Reshaping a minibinder for a Bacteroidota riboflavin kinase

The starting design is a 63-residue helical minibinder that rests its second and third helices, and the loop between them, against riboflavin kinase from Bacteroidota. All structures and binding outcomes here are computed estimates, and none has been measured.

Target sequence: MKVEAVIKQGHGVASGKAKDPRYPKGTLQAQSQHFSQKGLDLSPYFLGTINLDIAPFSFKILHPKHFLENINWSRFIPPENFYFFDVSLHINENSYKGLIYMPDPATKAEHFQNPTILELLLPKIDGLNYGDAVTIEVDDEQIELKKTLEKPDQK

Starting binder: MKELIKELKDLKEAYEKHGLEGNKSYFSLRWFLNQLEKNIDYTEEEFKAQIEYYEMILEKLIQ

The predicted pose of the binder on its target:
Amino acid sequence: MKVEAVIKQGHGVASGKAKDPRYPKGTLQAQSQHFSQKGLDLSPYFLGTINLDIAPFSFKILHPKHFLENINWSRFIPPENFYFFDVSLHINENSYKGLIYMPDPATKAEHFQNPTILELLLPKIDGLNYGDAVTIEVDDEQIELKKTLEKPDQK
Amino acid sequence: MKELIKELKDLKEAYEKHGLEGNKSYFSLRWFLNQLEKNIDYTEEEFKAQIEYYEMILEKLIQ
């Protein structure tokens, strides 16, 4: 399924731009060795996330590509679960394969996220700007993207 | 360090005064305080980061 999305500025916690002294190189770098120990290698990706607004769509988790449970990656917060889904980002005439990176909302203790925001792990892509429109393609067996059937709330 | 631990405990009480005991951030804060009782070493800079983070979340929750 293909959905149009808009590139949004994130909080910079994944990449370390937030300058959190607990995670000087970002949360993603701190987590990556724990993911690797569970068989998920993030070395193909830039160590940061691209934040995409998929509104008016939302997501429903089906059968994730990877579901990593009880990851004790930080001495400052309780263990967390992580979902990953296959995704392709299409911009102009180029296509980039990666993963949707989704800390499990049920175990996430920090960093509130709007439920229409997806975080993508992708190879480094030059020329992306906040506000750029892109198309993402997901595996409908892994994750469902759907519009609400309710009357639109534009707030 | 004792002053920083007191600040963190005072922050926990501030969450409670605002009725935020059901919030995931409050549970994380309680979990962290329990780690301290287990003699897990943290630096003063790490403590200050924890305090600042929970203060930021509390401010967002009460706005």

The binder's Trp31, Phe32, Tyr42 and Glu46 gather around a target loop made of Arg75, Phe76, Ile77 and Pro78. On the binder's third helix, Ala49 and Gln50 meet the target's Arg22, while Tyr53 lies against the target's Glu110 and His111. Every swap is made in the binder, and each mutant is built from and compared with the running best, initially the starting design.

1. What happens with K24G, I40V and Q50E? Lys24, on helix 2, hydrogen-bonds to the backbone of the target's Pro105, and Ile40, in the loop, grazes its Arg75. Gln50 hydrogen-bonds to target Arg22 and the Phe76 backbone. Prediction: The mutant is a better predicted binder and becomes the running best. Glu50 forms a salt bridge with Arg22 and stays against Phe76, Gly24 only brushes target Ala109 and Glu110, and Val40 has no lasting contact. Binder Phe27 also gains target Ala109, while Tyr53 trades His111 for Pro21. The new charge pair is a plausible cause, though the three swaps cannot be separated.

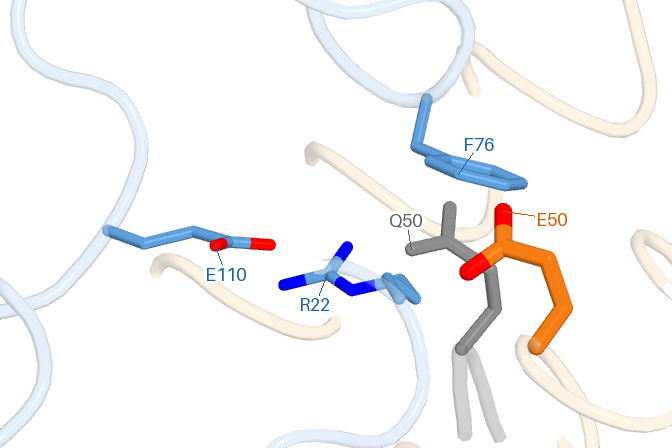
Q50E, with the old side chain in gray, the new one in orange, and the target's Arg22, Phe76 and Glu110 in blue. The close-ups each come from a single predicted structure, whose polar contacts are dashed; the discussion ignores those that don't recur across predictions.

2. What does D41E do? Asp41, in the binder's loop, uses its backbone to hydrogen-bond to target Arg75. Prediction: The modelled interface improves, and Glu41 is carried forward. It makes the same backbone bond and keeps the negative charge, so the contacts do not explain the gain.

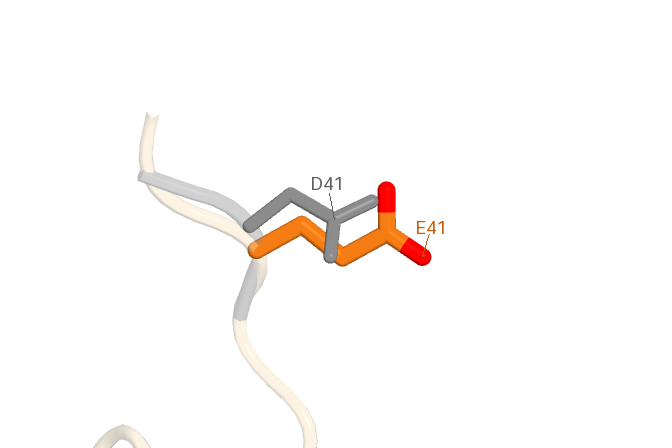
D41E, with no target residue near enough to draw.

3. How does Y42A fare? Tyr42, in the same loop, lies against target Arg75 and hydrogen-bonds to its backbone. Prediction: Predicted binding is greatly reduced, and the binder can no longer be placed reliably. Alanine has neither the ring nor the hydroxyl, which suggests that this side chain anchors the loop.

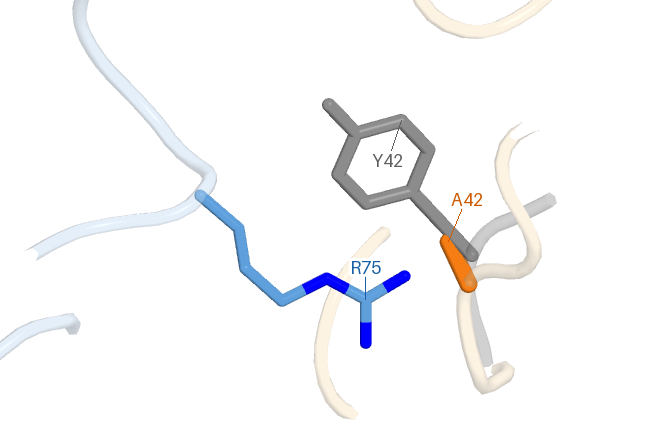
Y42A beside target Arg75.

4. What follows from W31Y with Y42H? Trp31, on helix 2, covers target Phe76, Ile77 and Pro78, while Tyr42 holds Arg75. Prediction: The pair is expected to reduce affinity sharply, with no dependable docked position. Both replacements are aromatic but smaller, so they may fall short of this target loop. Either could be responsible.

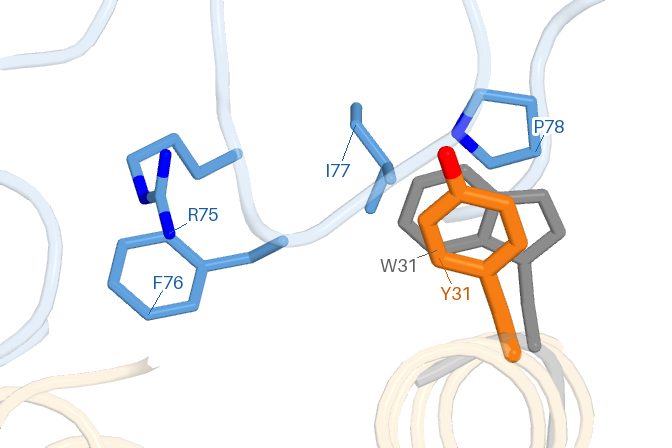
W31Y with target Arg75, Phe76, Ile77 and Pro78.

5. What about E41L with Y42M? The binder's Glu41 and Tyr42 both hydrogen-bond to target Arg75. Prediction: The modelled interface deteriorates badly, leaving the binding geometry uncertain. Two greasy side chains replace an acid and a phenol beside a positive charge, and losing Tyr42 could be enough by itself.

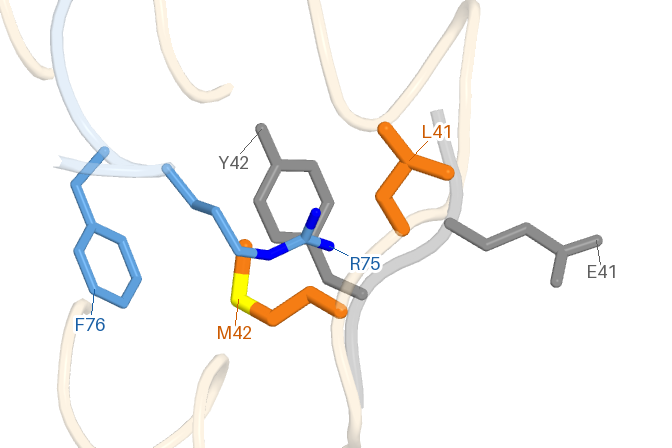
Y42M and E41L laid onto the earlier design's pose, with target Arg75 and Phe76.

6. How do S28P, A49Y and E52M act together? Ser28, on helix 2, hydrogen-bonds to target Glu110. On helix 3, Ala49 sits against target Pro21 and Arg22, and Glu52 against Pro21. Prediction: This is a far poorer predicted binder, with no trustworthy placement. Proline may disrupt the helix, and tyrosine may crowd a space that suits alanine, but neither is tested alone.

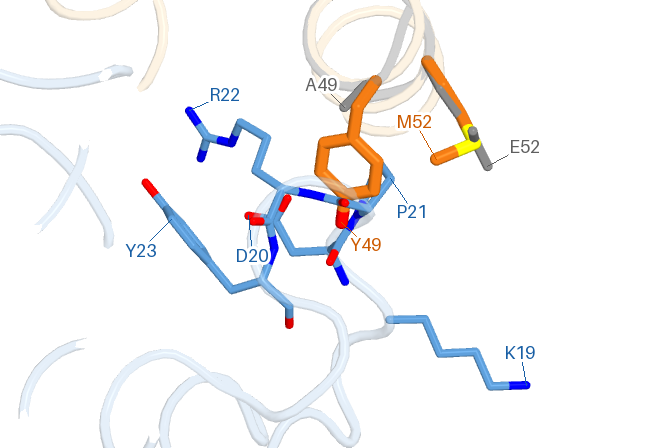
A49Y and E52M laid onto the earlier design's pose, with target Lys19, Asp20, Pro21, Arg22 and Tyr23.

7. What is the effect of S28Y with E46R? Ser28 bonds to target Glu110, while Glu46, on helix 3, forms a salt bridge with target Arg75 and touches Phe76. Prediction: The swaps are predicted to weaken binding severely, and no clear complex emerges. Arg46 would put a positive charge opposite Arg75, and Tyr28 may be too bulky for its site.

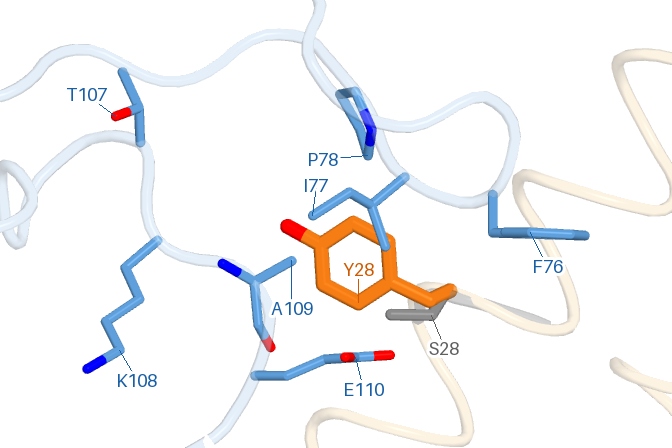
S28Y laid onto the earlier design's pose, with target Phe76 to Pro78 and Thr107 to Glu110.

8. Where do W31I and E50W lead? Trp31 spans target Phe76 to Pro78, and Glu50 pairs with target Arg22. Prediction: Predicted binding is much reduced, and the binder finds no convincing position. Isoleucine offers less surface than the broad indole ring, and tryptophan at 50 cannot form a salt bridge. Both losses may contribute.

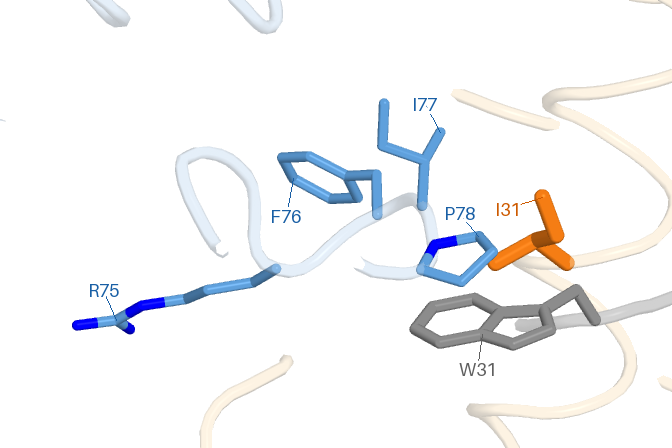
W31I with target Arg75, Phe76, Ile77 and Pro78.

9. What does S28I do alone? Ser28 touches target Glu110 and hydrogen-bonds to it. Prediction: The modelled interface deteriorates steeply. Ile28 reaches target Ile77 and Pro78 but has no bond to Glu110, and binder Phe27 loses its contact with Pro78. The extra hydrophobic contact apparently cannot make up for the missing hydroxyl and the disturbed neighbour.

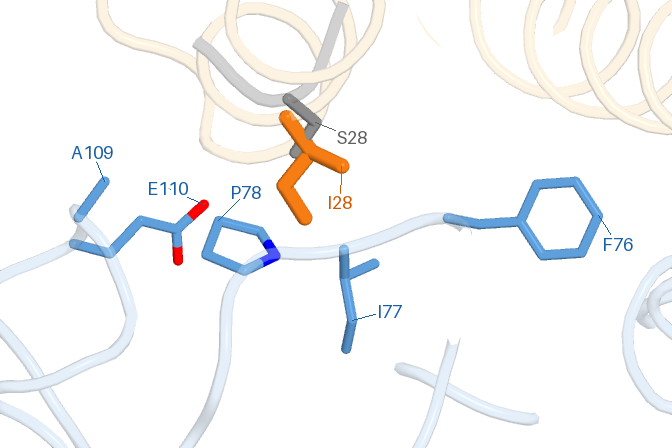
S28I with target Phe76, Ile77, Pro78, Ala109 and Glu110.

10. How does Y42K compare? Tyr42 rests along target Arg75 and bonds to its backbone. Prediction: The mutant is a much poorer predicted binder. Lys42 still makes the backbone hydrogen bond, but brings its positive charge close to Arg75. Binder Ala49 gains target Phe76, while Glu50 loses its salt bridge with Arg22. The hydrogen bond alone seems insufficient, and tyrosine's neutral ring probably matters too.

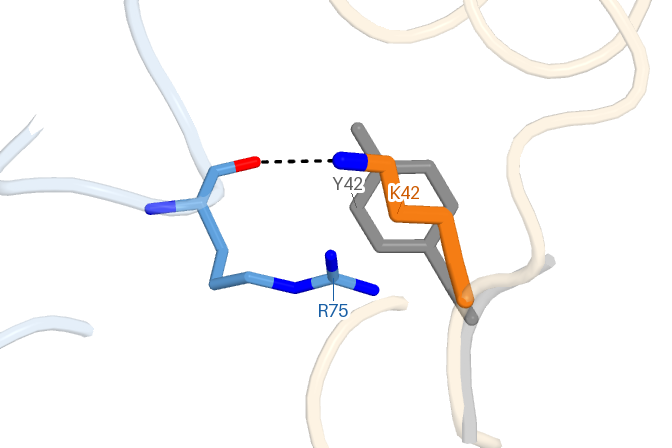
Y42K beside target Arg75.

11. What comes of W31Y with Y53N? Trp31 covers target Phe76 to Pro78. Tyr53, on helix 3, now lies across target Asp20, Pro21 and Arg22, hydrogen-bonding to the last. Prediction: A large drop in affinity is expected, and the docking becomes unreliable. Shrinking two aromatic residues probably removes surface from two target loops at once, though their shares are unknown.

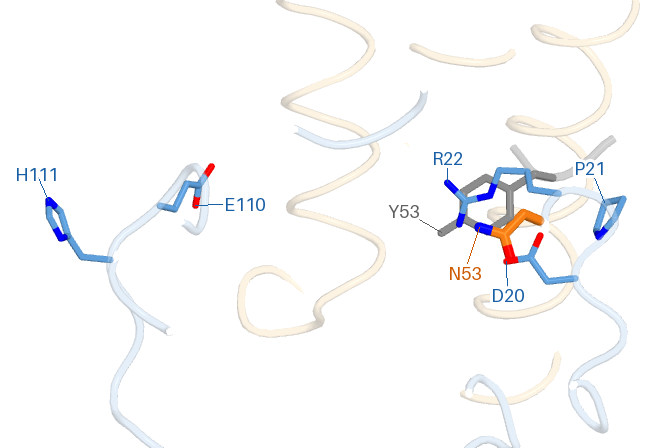
Y53N with target Asp20, Pro21, Arg22, Glu110 and His111.

12. What happens with S28T and I57M? Ser28 hydrogen-bonds to target Glu110, while Ile57, on helix 3, has no regular target contact. Prediction: The pair is predicted to strengthen binding and joins the running best. Thr28 keeps the Glu110 bond and adds contact with target Ile77, while Met57 stays clear of the target. Threonine plausibly supplies some of isoleucine's packing while retaining a hydroxyl, though a contribution from Met57 cannot be excluded.

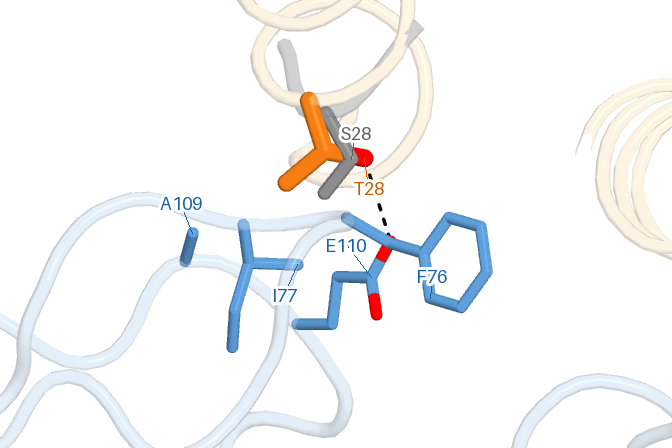
S28T with target Phe76, Ile77, Ala109 and Glu110.

13. How do W31M, E46W and E52I fare? Trp31 lies over target Phe76 to Pro78, Glu46 pairs with target Arg75, and Glu52 touches target Pro21. Prediction: Predicted binding is heavily reduced, with no settled arrangement of the two proteins. Losing the indole at 31 and the acid at 46 are the likelier causes, so little can be said about Ile52.

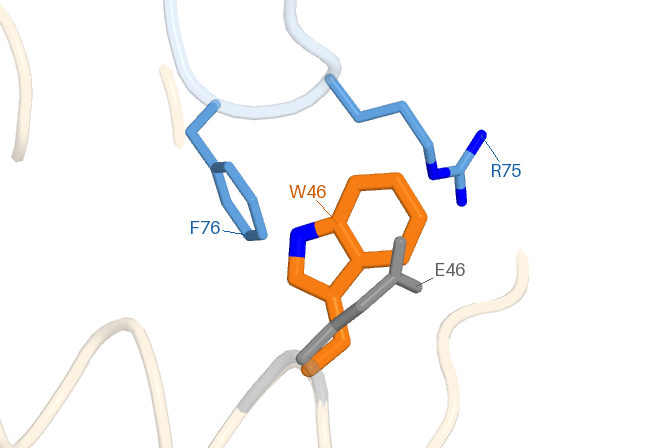
E46W laid onto the earlier design's pose, with target Arg75 and Phe76.

14. What about G24A with E46K? Gly24 skims target Ala109 and Glu110, and Glu46 forms its salt bridge with Arg75. Prediction: This mutant is a far poorer predicted binder, and its position on the target is doubtful. As with arginine at 46, repulsion from Arg75 is a likely reason, although the added methyl at 24 is not tested separately.

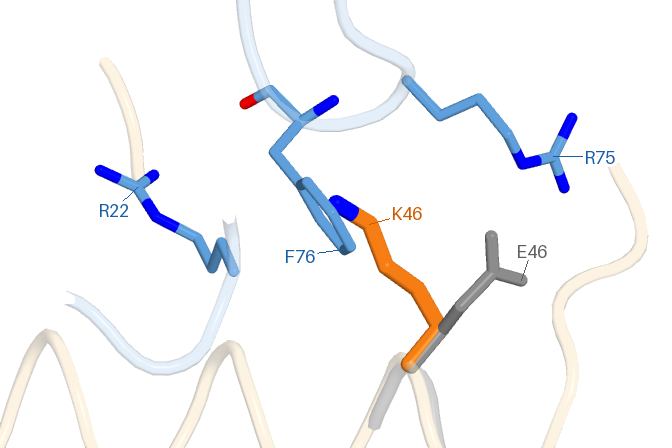
E46K laid onto the earlier design's pose, with target Arg22, Arg75 and Phe76.

15. What do L4Y and E52L bring? Leu4, on helix 1, makes no sustained target contact, and Glu52 leans on target Pro21. Prediction: The swaps are expected to enhance affinity, and both are kept. Leu52 stays against Pro21 and binder Met56 now joins it, while Tyr4 remains off the interface. Proline's nonpolar ring probably suits leucine better than a charged neighbour, though Tyr4 could help indirectly.

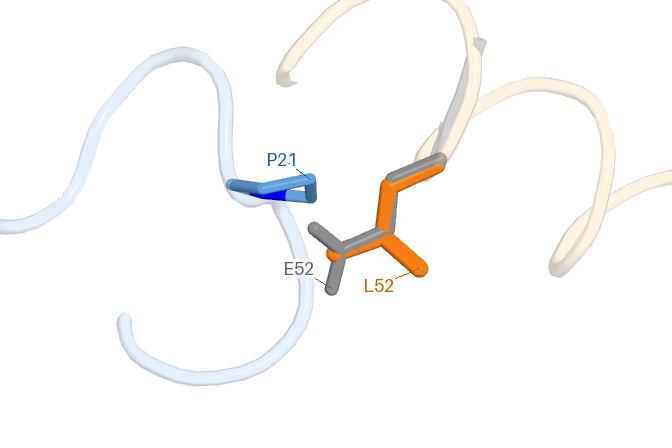
E52L beside target Pro21.

16. What results from W31Y with E50F? Trp31 contacts target Phe76, Ile77 and Pro78, while Glu50 pairs with target Arg22 and touches Phe76. Prediction: The modelled interface deteriorates greatly. Tyr31 reaches the same three residues, and Phe50 lies against Arg22 and Phe76, but the salt bridge is gone and binder Ala49 loses Arg22. The missing charge pair is a likely cause, and the smaller ring at 31 may add to it.

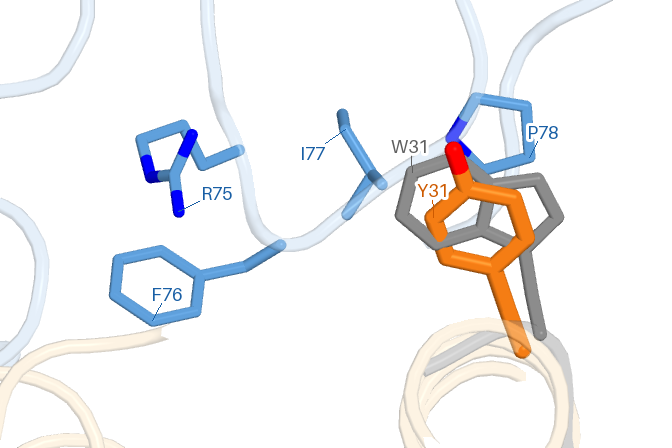
W31Y with target Arg75, Phe76, Ile77 and Pro78.

17. What is the effect of K17A with G22E? Neither the binder's Lys17, on helix 1, nor its Gly22, in the following loop, stays in touch with the target. Prediction: Predicted binding is essentially unchanged, and the running best stands. The new residues make no lasting contact either, which probably explains the tolerance.

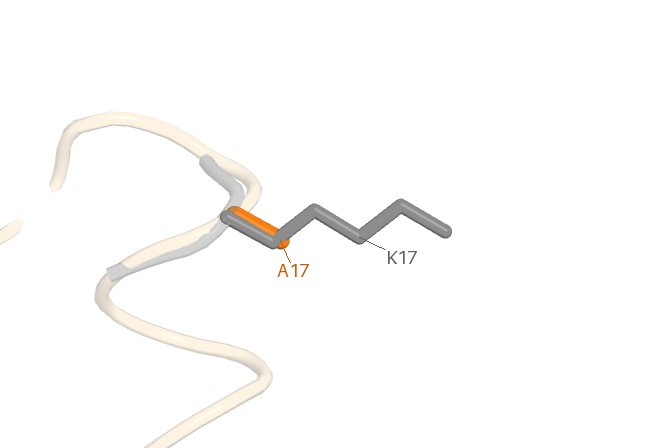
K17A, with no target residue near enough to draw.

18. What does K12I do? Lys12, on helix 1, has no persistent contact with the target. Prediction: The swap is predicted to weaken binding drastically, and the binder has no reliable placement. Target contacts do not explain this, though an effect on the binder's own fold is possible.

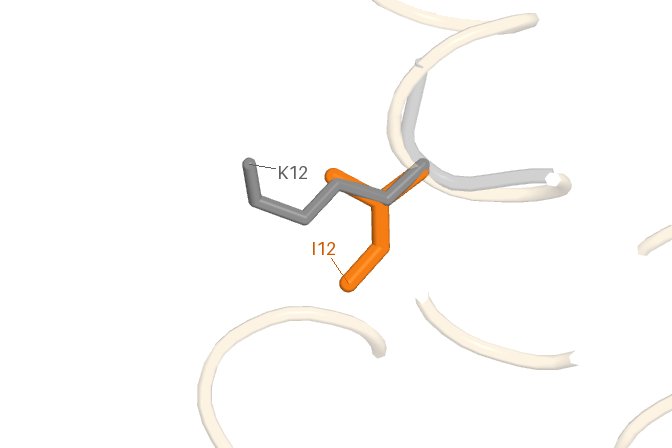
K12I laid onto the earlier design's pose, with no target residue near enough to draw.

19. How do E13A, G22E and E44A fare? The binder's Glu13 on helix 1, Gly22 in the loop and Glu44 on helix 3 all lack regular target contacts. Prediction: The mutant is about as good a predicted binder as the running best, and is not adopted. All three replacements stay out of the interface, where these charges seem to matter little.

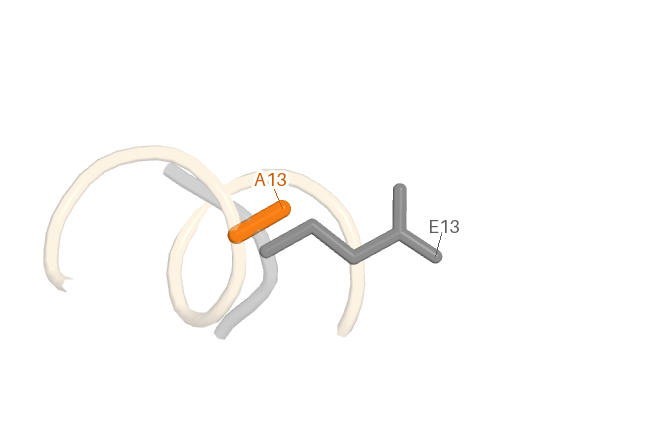
E13A, with no target residue near enough to draw.

The best design overall is mutant 15, which carries L4Y, K24G, S28T, I40V, D41E, Q50E, E52L and I57M. It is a far better predicted binder than the start, and its interface is modelled with confidence.

Final binder: MKEYIKELKDLKEAYEKHGLEGNGSYFTLRWFLNQLEKNVEYTEEEFKAEILYYEMMLEKLIQ

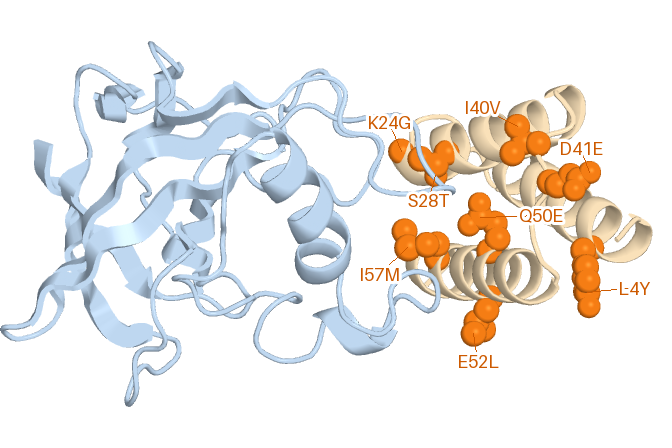
The final complex, with the target in pale blue, the binder in pale orange and the side chains that differ from the start as orange spheres.

What does this target want from a binder? The predictions favor acids facing its two arginines, with binder Glu46 opposite Arg75 and Glu50 opposite Arg22. Around Arg75 they also favor glutamate over aspartate at 41, and tyrosine at 42, where even single replacements are very costly. The target's Phe76 to Pro78 stretch is best covered by the binder's Trp31, supported by Phe27 and Phe32, although Trp31 is only ever changed alongside other residues.

At binder position 28, the predictions favor a small hydroxyl-bearing side chain that bonds to target Glu110, with threonine also reaching Ile77. Around target Pro21, the preferred design has a small Ala49, nonpolar Leu52 and Met56, and the broad ring of Tyr53, which finally extends to Glu110 as well.

The predictions argue against positive charges near target Arg75, aromatic rings in place of either salt bridge, smaller side chains at binder positions 31, 42 and 53, and proline or bulky groups at 28. They also favor keeping binder Lys12, since a residue with no steady target contact can still matter.